Interviewer: The target is an (S)-ureidoglycine aminohydrolase cupin domain-containing protein from Pseudonocardia: MSQLLGNAFSAELDWKPKTPTLRTGARYLDSLTADTAVDVWGAEVGEYEGVTADEIFVVLEGKAEVTFHRTGETIVIGPGDIVRLFAGDTDTWRTIETIRKVSFYVPPVESGS

The starting antibody Fv, numbered sequentially along each chain, is: VH: QVQLVQSGAEVKKPGSSVKVSCKASGGTSSIKSVSWVRQAPGQGLEWMGWIFLDDGYANYAQKFQGRVIITADESSNTAYMELNSLKSEDTAVYYCAKNSLLATSPRPGDGAITLDIWGQGTMVTVSS VL: DIVLTQTPLSLPVSLGDQASISCRSSQSLVDEYDFNFLHWYLQKPGQSPKLLIYKASNRFSGVPDRFSGSGSGTDFTLKISRVEAEDLGVYFCSQSLYEFSYTFGAGTKLELK

A model of the two together, with the target as the first chain:
Amino acid sequence: MSQLLGNAFSAELDWKPKTPTLRTGARYLDSLTADTAVDVWGAEVGEYEGVTADEIFVVLEGKAEVTFHRTGETIVIGPGDIVRLFAGDTDTWRTIETIRKVSFYVPPVESGS
Amino acid sequence: QVQLVQSGAEVKKPGSSVKVSCKASGGTSSIKSVSWVRQAPGQGLEWMGWIFLDDGYANYAQKFQGRVIITADESSNTAYMELNSLKSEDTAVYYCAKNSLLATSPRPGDGAITLDIWGQGTMVTVSS
Amino acid sequence: DIVLTQTPLSLPVSLGDQASISCRSSQSLVDEYDFNFLHWYLQKPGQSPKLLIYKASNRFSGVPDRFSGSGSGTDFTLKISRVEAEDLGVYFCSQSLYEFSYTFGAGTKLELK
Repeated sequence: MSQLLGNAFSAELDWKPKTPTLRTGARYLDSLTADTAVDVWGAEVGEYEGVTADEIFVVLEGKAEVTFHRTGETIVIGPGDIVRLFAGDTDTWRTIETIRKVSFYVPPVESGS
Repeated sequence: QVQLVQSGAEVKKPGSSVKVSCKASGGTSSIKSVSWVRQAPGQGLEWMGWIFLDDGYANYAQKFQGRVIITADESSNTAYMELNSLKSEDTAVYYCAKNSLLATSPRPGDGAITLDIWGQGTMVTVSS
Repeated sequence: DIVLTQTPLSLPVSLGDQASISCRSSQSLVDEYDFNFLHWYLQKPGQSPKLLIYKASNRFSGVPDRFSGSGSGTDFTLKISRVEAEDLGVYFCSQSLYEFSYTFGAGTKLELK
């Protein structure tokens, strides 16, 4: 297969309902190793809650507020922002403008014991 | 190995409250989060909410908001579920269960929250 | 809330029979990555529920291979190839598509004729 996996700005997403009133979309690009993967993801305007994965993402388009439940921190994200998520945490997304992001799924942070 | 051990059966009057405990023991790893699920006699299962044991962050099913309080004591690896303003229809077995994110690959979206380890259940009877 | 409808509610069998239990969801349980968030539990008489199948078709650790799950979207099936005495009890389907709104089917009682 080509070493070019795709174009994160133009990848066609497979949009499906996430709640009765909003859709999320994804385009899985490849599994880089047993512990890593890359996709392009999108979310329509609206609000939903979810469980996070071990992930680093870069926002390409759109605007959202993300509230991390365990800390109470809310960040506002837009194009160019880079965010780290940790598996098993939870957050709330309030998407203000339709989001497009590229995501890299990574190995869990190694615990000291 | 890892076990969830719950407090004993309780008989309560309508209008009162009940607090059920759920202690994690037997394993080398801390259980990260626990759900509470109830089952009325001859009925199905009903999810009530969950809690992270380390910081006590909890969330509740809409049906139970305002009546249920879920708390945790990290030092003893124990979760608690308190249900207020009891009615006869709250008569049920109350279970705690470990939340587990089960996945088979690193592929995005592969992980799913399931309830893989259950406590033995606590019968709560509400009668006048 | 997502409603799960199980059929039949009672399934009388003889030992050694094949058994088939249906679970129908009020909305699709497929996410943007084509994974189905439908799970199966068995509650034997006098016991707590135990996880059997997760994500429609994956057997949980220690579950015998006579149990199989299939289906996608809104229609799911649990099959037992040869019913044994230890398989008697109530089978529940469950969904975890949306965080904080997990639901269960009403159950199917597998019992001797």

Designer: All structures and binding effects here are computed, not measured.

Interviewer: What happens to binding when the antibody carries heavy D55T, G109F and L115P?

Designer: Predicted binding improves greatly, and this candidate becomes the incumbent. In CDR-H3, heavy F109 settles against target Y28, A37 and Y105, where glycine made no lasting contact. Heavy T55 trades a salt bridge with target R70 for packing, and heavy 115 stays off the interface. Covering the aromatic patch is the likeliest benefit, though the three substitutions arrive together.

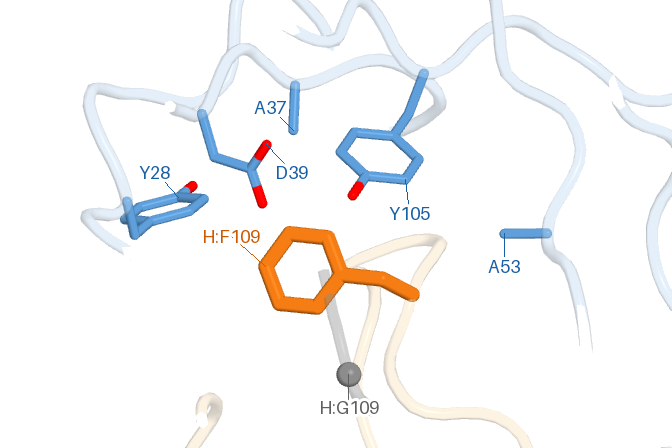
Heavy G109F by target Y28, A37 and Y105, with the old residue gray, the new orange and the target blue. Here and below, any dashes link polar atoms that lie close in one sampled model; the description keeps to bonds found in a majority of the models.

Interviewer: Are heavy W50Y and Y57K neutral for binding?

Designer: No, they are predicted to be very detrimental. In the incumbent's CDR-H2, heavy W50 grazes target H69 and T90, while heavy Y57 rests against that histidine. Losing this ring contact may matter, but the candidate has no reliable pose to show it.

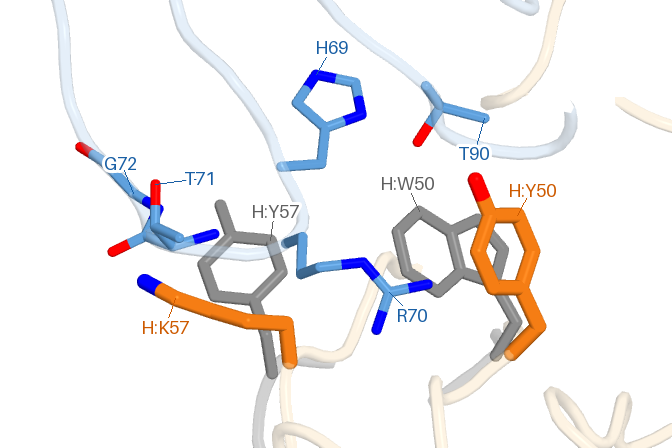
Heavy Y57K and W50Y, overlaid on the earlier pose, near target H69, R70 and T90.

Interviewer: Is the candidate with light Y33N, D34S and Y98R a gain or a loss?

Designer: Seemingly a large loss, with an uncertain modelled placement. In CDR-L1, light Y33 hydrogen-bonds to target D39 and Y105, and light D34 pairs with target K16. In CDR-L3, light Y98 lies against target K18 and T19. Asparagine probably lacks the tyrosine's reach, serine drops the charge, and arginine may repel the nearby lysine.

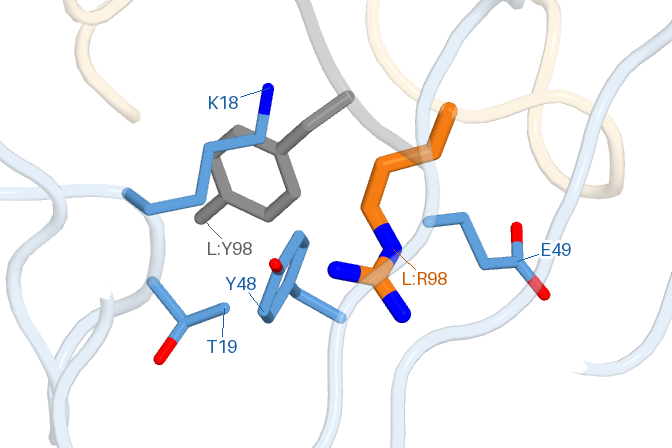
Light Y98R with target K18, T19 and E49.

Interviewer: Tell me plainly whether heavy Y57D with light V30A, E32G and Y98T helps or harms.

Designer: It harms predicted binding badly, leaving no dependable pose. Light E32 ordinarily lies along target T24 to A26 and hydrogen-bonds to target T24 and W41, using a side chain glycine lacks. Both tyrosine rings also go, and light V30, which only brushes target K16, shrinks. The blame cannot be divided.

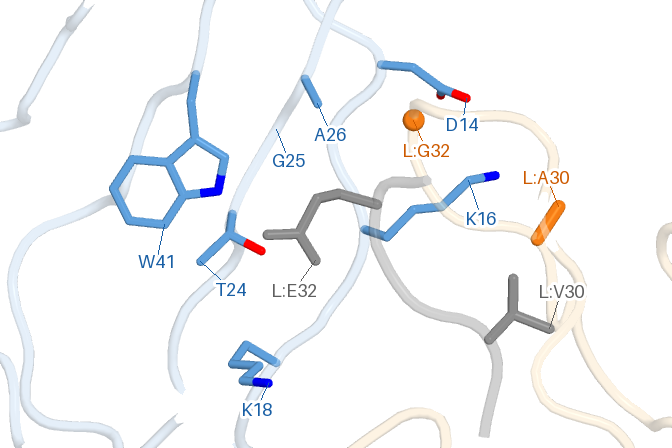
Light E32G and V30A near target K16, T24 and W41.

Interviewer: Is it true that heavy Y57D and I113R would leave binding unaffected?

Designer: No, it is expected to drop sharply. Heavy Y57 covers target H69, and heavy I113 in CDR-H3 meets target V51. Charges plausibly suit these packing sites poorly, although the new arrangement is too uncertain to read.

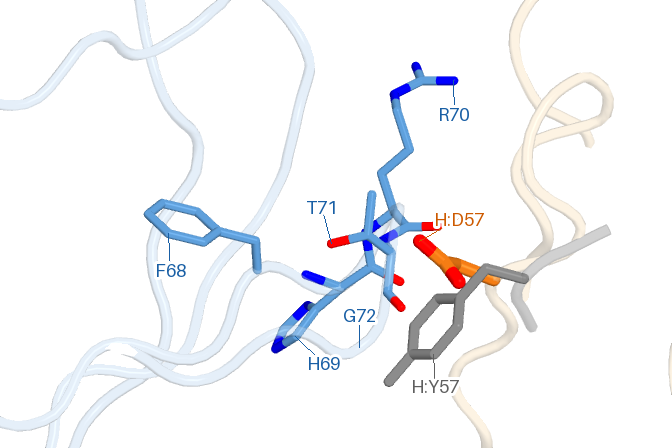
Heavy Y57D, overlaid on the earlier pose, beside target H69 and R70.

Interviewer: Does heavy D54A with light D31E and Y98F reduce binding?

Designer: Yes, predicted binding falls. Heavy A54 gives up a salt bridge to target R70, while light E31 gains one to target K16. Light 98 moves from target K18 and T19 to P17. The pose also shifts, and heavy F109 leaves target Y28 and Y105, so the losses apparently outweigh the new bridge.

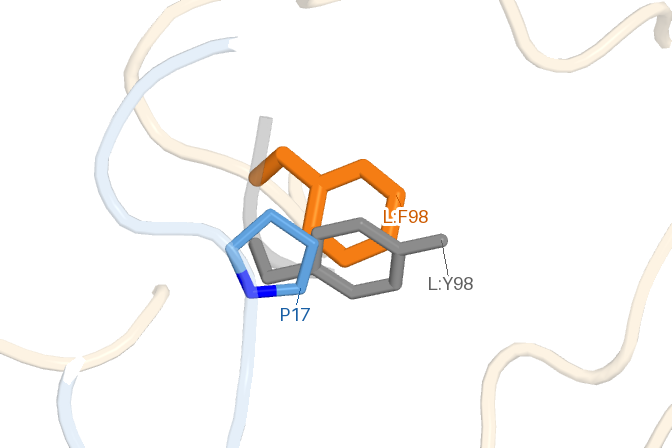
Light Y98F by target P17, with the old binder overlaid on the new pose.

Interviewer: What happens with heavy Y57F and F109L plus light V30A?

Designer: Modelled binding deteriorates. Heavy F57 keeps target H69 and adds E49, and light 30 still skims target K16. Heavy L109, however, abandons target Y28, A37 and Y105 for a faint touch on A53, suggesting that this patch prefers an aromatic partner.

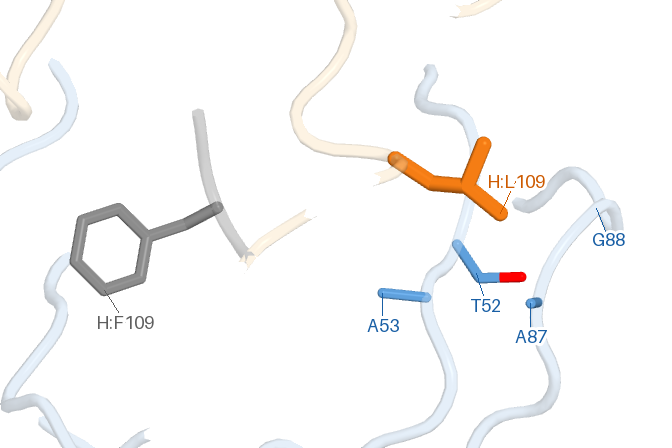
Heavy F109L near target A53 and A87, with the old binder overlaid on the new pose.

Interviewer: Are heavy F52W, Y57W and I113V neutral?

Designer: No, they are computed to be detrimental. Both tryptophans pack more widely, reaching target T90, and heavy V113 retains target V51. Those contacts do not explain the decline, though elsewhere light D34 loses its bridge to target K16.

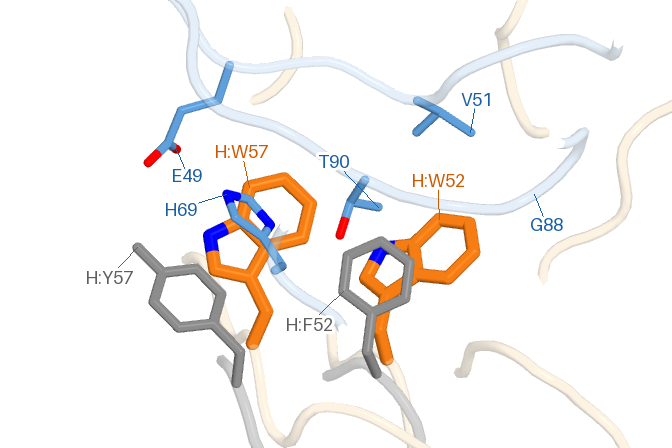
Heavy Y57W and F52W near target V51, H69 and T90, with the old binder overlaid on the new pose.

Interviewer: Is heavy G111L with light F37H a gain or a loss, in your view?

Designer: A predicted gain, making this the incumbent. Neither position holds a steady target contact before or after. Elsewhere, heavy K32, F52 and P108 pick up target G88, V51 and D35 respectively, while light D34 loses its salt bridge. The benefit may be indirect, perhaps through loop shape.

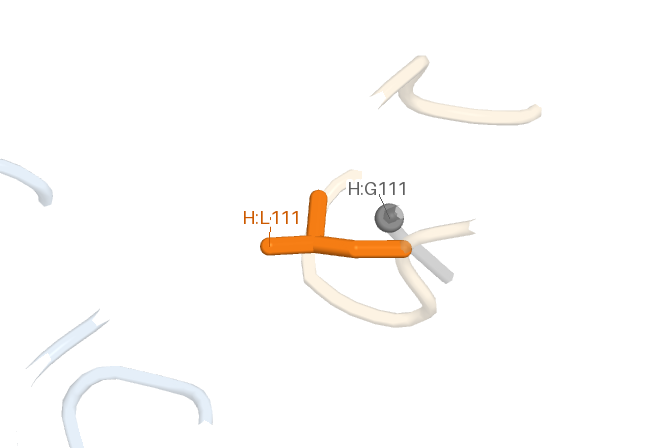
Heavy G111L, with no target residue close enough to draw.

Interviewer: Do heavy P108G and A112G with light Y98L help or harm?

Designer: They harm predicted binding. Heavy 108 exchanges packing against target A34 and D35 for a backbone hydrogen bond to that alanine. Light L98 keeps target P17 to T19 but loses P20, and heavy 112 remains out of contact. The added glycines may also loosen CDR-H3.

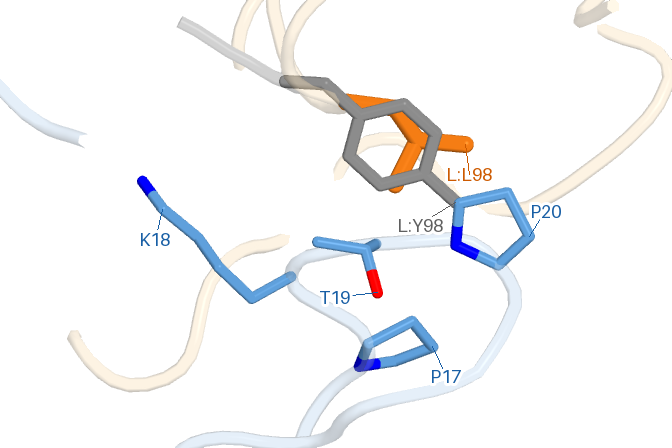
Light Y98L along target P17, K18, T19 and P20.

Interviewer: Would heavy D54E with light L97F, Y98S and E99L leave binding unaffected?

Designer: No, it is expected to rise, and this candidate becomes the incumbent. Light L99 gives up a hydrogen bond to the target V51 backbone but spreads across target E49, G50, V51 and T90. Removing an acid near target E49 plausibly helps. Light F97 reaches target K18 as light S98 lets go. Heavy E54 keeps the bridge to target R70 and no longer crowds the like charge of target D89.

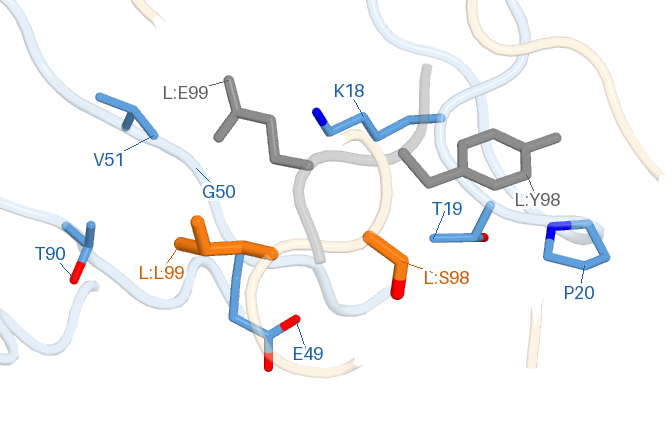
Light E99L and Y98S with target K18, E49, V51 and T90.

Interviewer: Do heavy F52W and L111I with light E32N and D34E reduce binding?

Designer: Yes, severely in the prediction. Light N32 finds new hydrogen bonds but loses target W41, and light E34 drops the target K16 bridge that the incumbent has regained. Heavy 111, by now against target A53 and A87, shifts to V51 and A53. Heavy W52 adds a hydrogen bond to target T90, yet heavy K32 loses target A87 to D89. The new bonds apparently cannot compensate.

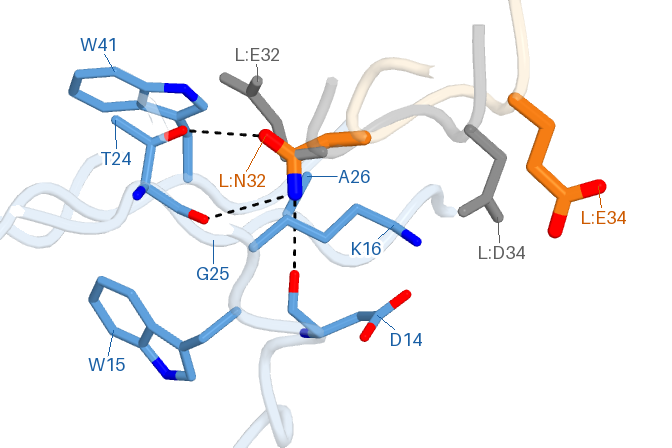
Light E32N and D34E near target D14, K16, T24 and W41.

Interviewer: What happens with heavy T55I, R107N, P108L and L111F?

Designer: Predicted binding deteriorates greatly. Heavy I55, lacking a hydroxyl, loses the hydrogen bond to the target R70 backbone. Heavy N107 leaves target Y28, and heavy L108 makes no lasting contact. Heavy F111 trades target A87 for the target's own P108. A weakened CDR-H3 grip probably contributes.

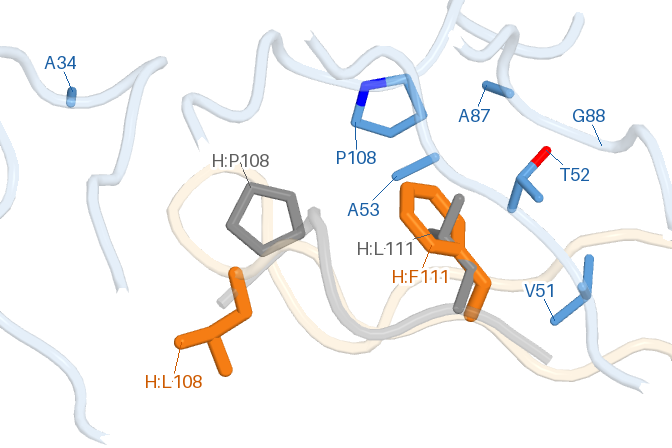
Heavy L111F and P108L with target A34, A53, A87 and P108.

Interviewer: Are heavy F52Y and Y57T with light D31G and F100Y neutral?

Designer: No, they are modelled as strongly detrimental. Both new tyrosines hydrogen-bond to target T90. Heavy T57 bonds to the target R70 backbone but relinquishes H69 and G72, and light G31 loses a faint touch on target K16. The pose shifts, taking heavy F109 off target Y28 and A37, which may cost more than the polar contacts repay.

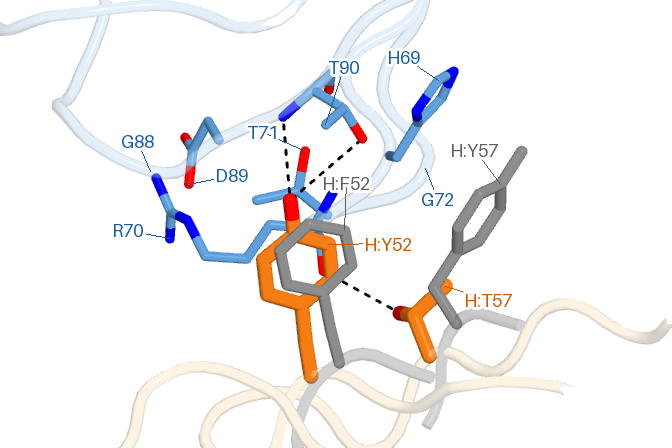
Heavy F52Y and Y57T near target H69, R70 and T90.

Interviewer: Are heavy F52L and T55S a gain or a loss?

Designer: Seemingly neither. Predicted binding is about level, so the incumbent stays. Heavy L52 keeps target H69 but not R70, and heavy S55 touches target R70 without the hydrogen bond. Heavy K32 also loses contacts, so the tolerance is not fully explained.

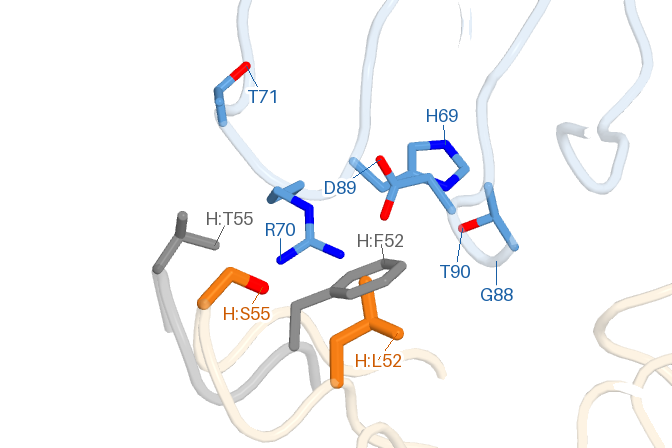
Heavy F52L and T55S beside target H69 and R70.

Interviewer: Which design is best overall?

Designer: The one carrying heavy D54E, D55T, G109F, G111L and L115P with light F37H, L97F, Y98S and E99L. It is predicted to bind far better than the start, with a confidently modelled interface.

Its sequence is: VH: QVQLVQSGAEVKKPGSSVKVSCKASGGTSSIKSVSWVRQAPGQGLEWMGWIFLETGYANYAQKFQGRVIITADESSNTAYMELNSLKSEDTAVYYCAKNSLLATSPRPFDLAITPDIWGQGTMVTVSS VL: DIVLTQTPLSLPVSLGDQASISCRSSQSLVDEYDFNHLHWYLQKPGQSPKLLIYKASNRFSGVPDRFSGSGSGTDFTLKISRVEAEDLGVYFCSQSFSLFSYTFGAGTKLELK

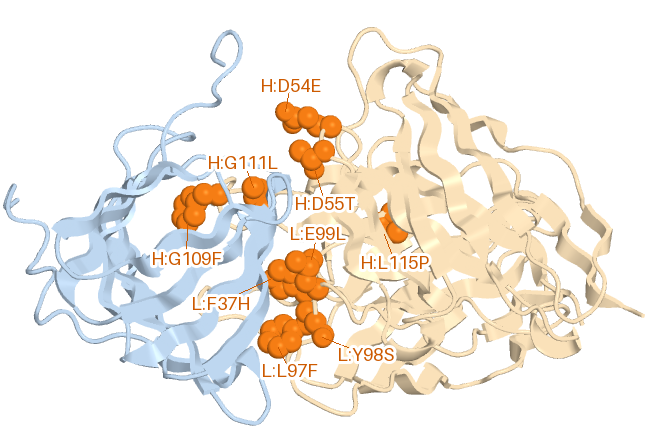
The final complex, with the target pale blue, the binder pale orange and substituted side chains as orange spheres.

Interviewer: What does this target want from a binder?

Designer: The predictions favor aromatic rings at heavy 109, against target Y28, A37 and Y105, and at heavy 57, where tyrosine meets target H69. They favor hydrophobic side chains at heavy 111, heavy 113 and light 99, around target V51 and A53, with heavy R107 on target Y28 and light F97 on target K18.

The preferred polar anchors are light E32 for target T24 and W41, light Y33 for target D39 and Y105, light D34 for target K16, and an acid at heavy 54 for target R70. Heavy 52 and 55 tolerate somewhat smaller residues.

Since substitutions come in groups, these preferences are inferences. The predictions argue against charges at heavy 57 or 113, shorter residues at light 32 or 33, extra bulk at heavy 52, and new hydrogen bonds bought at the expense of aromatic packing.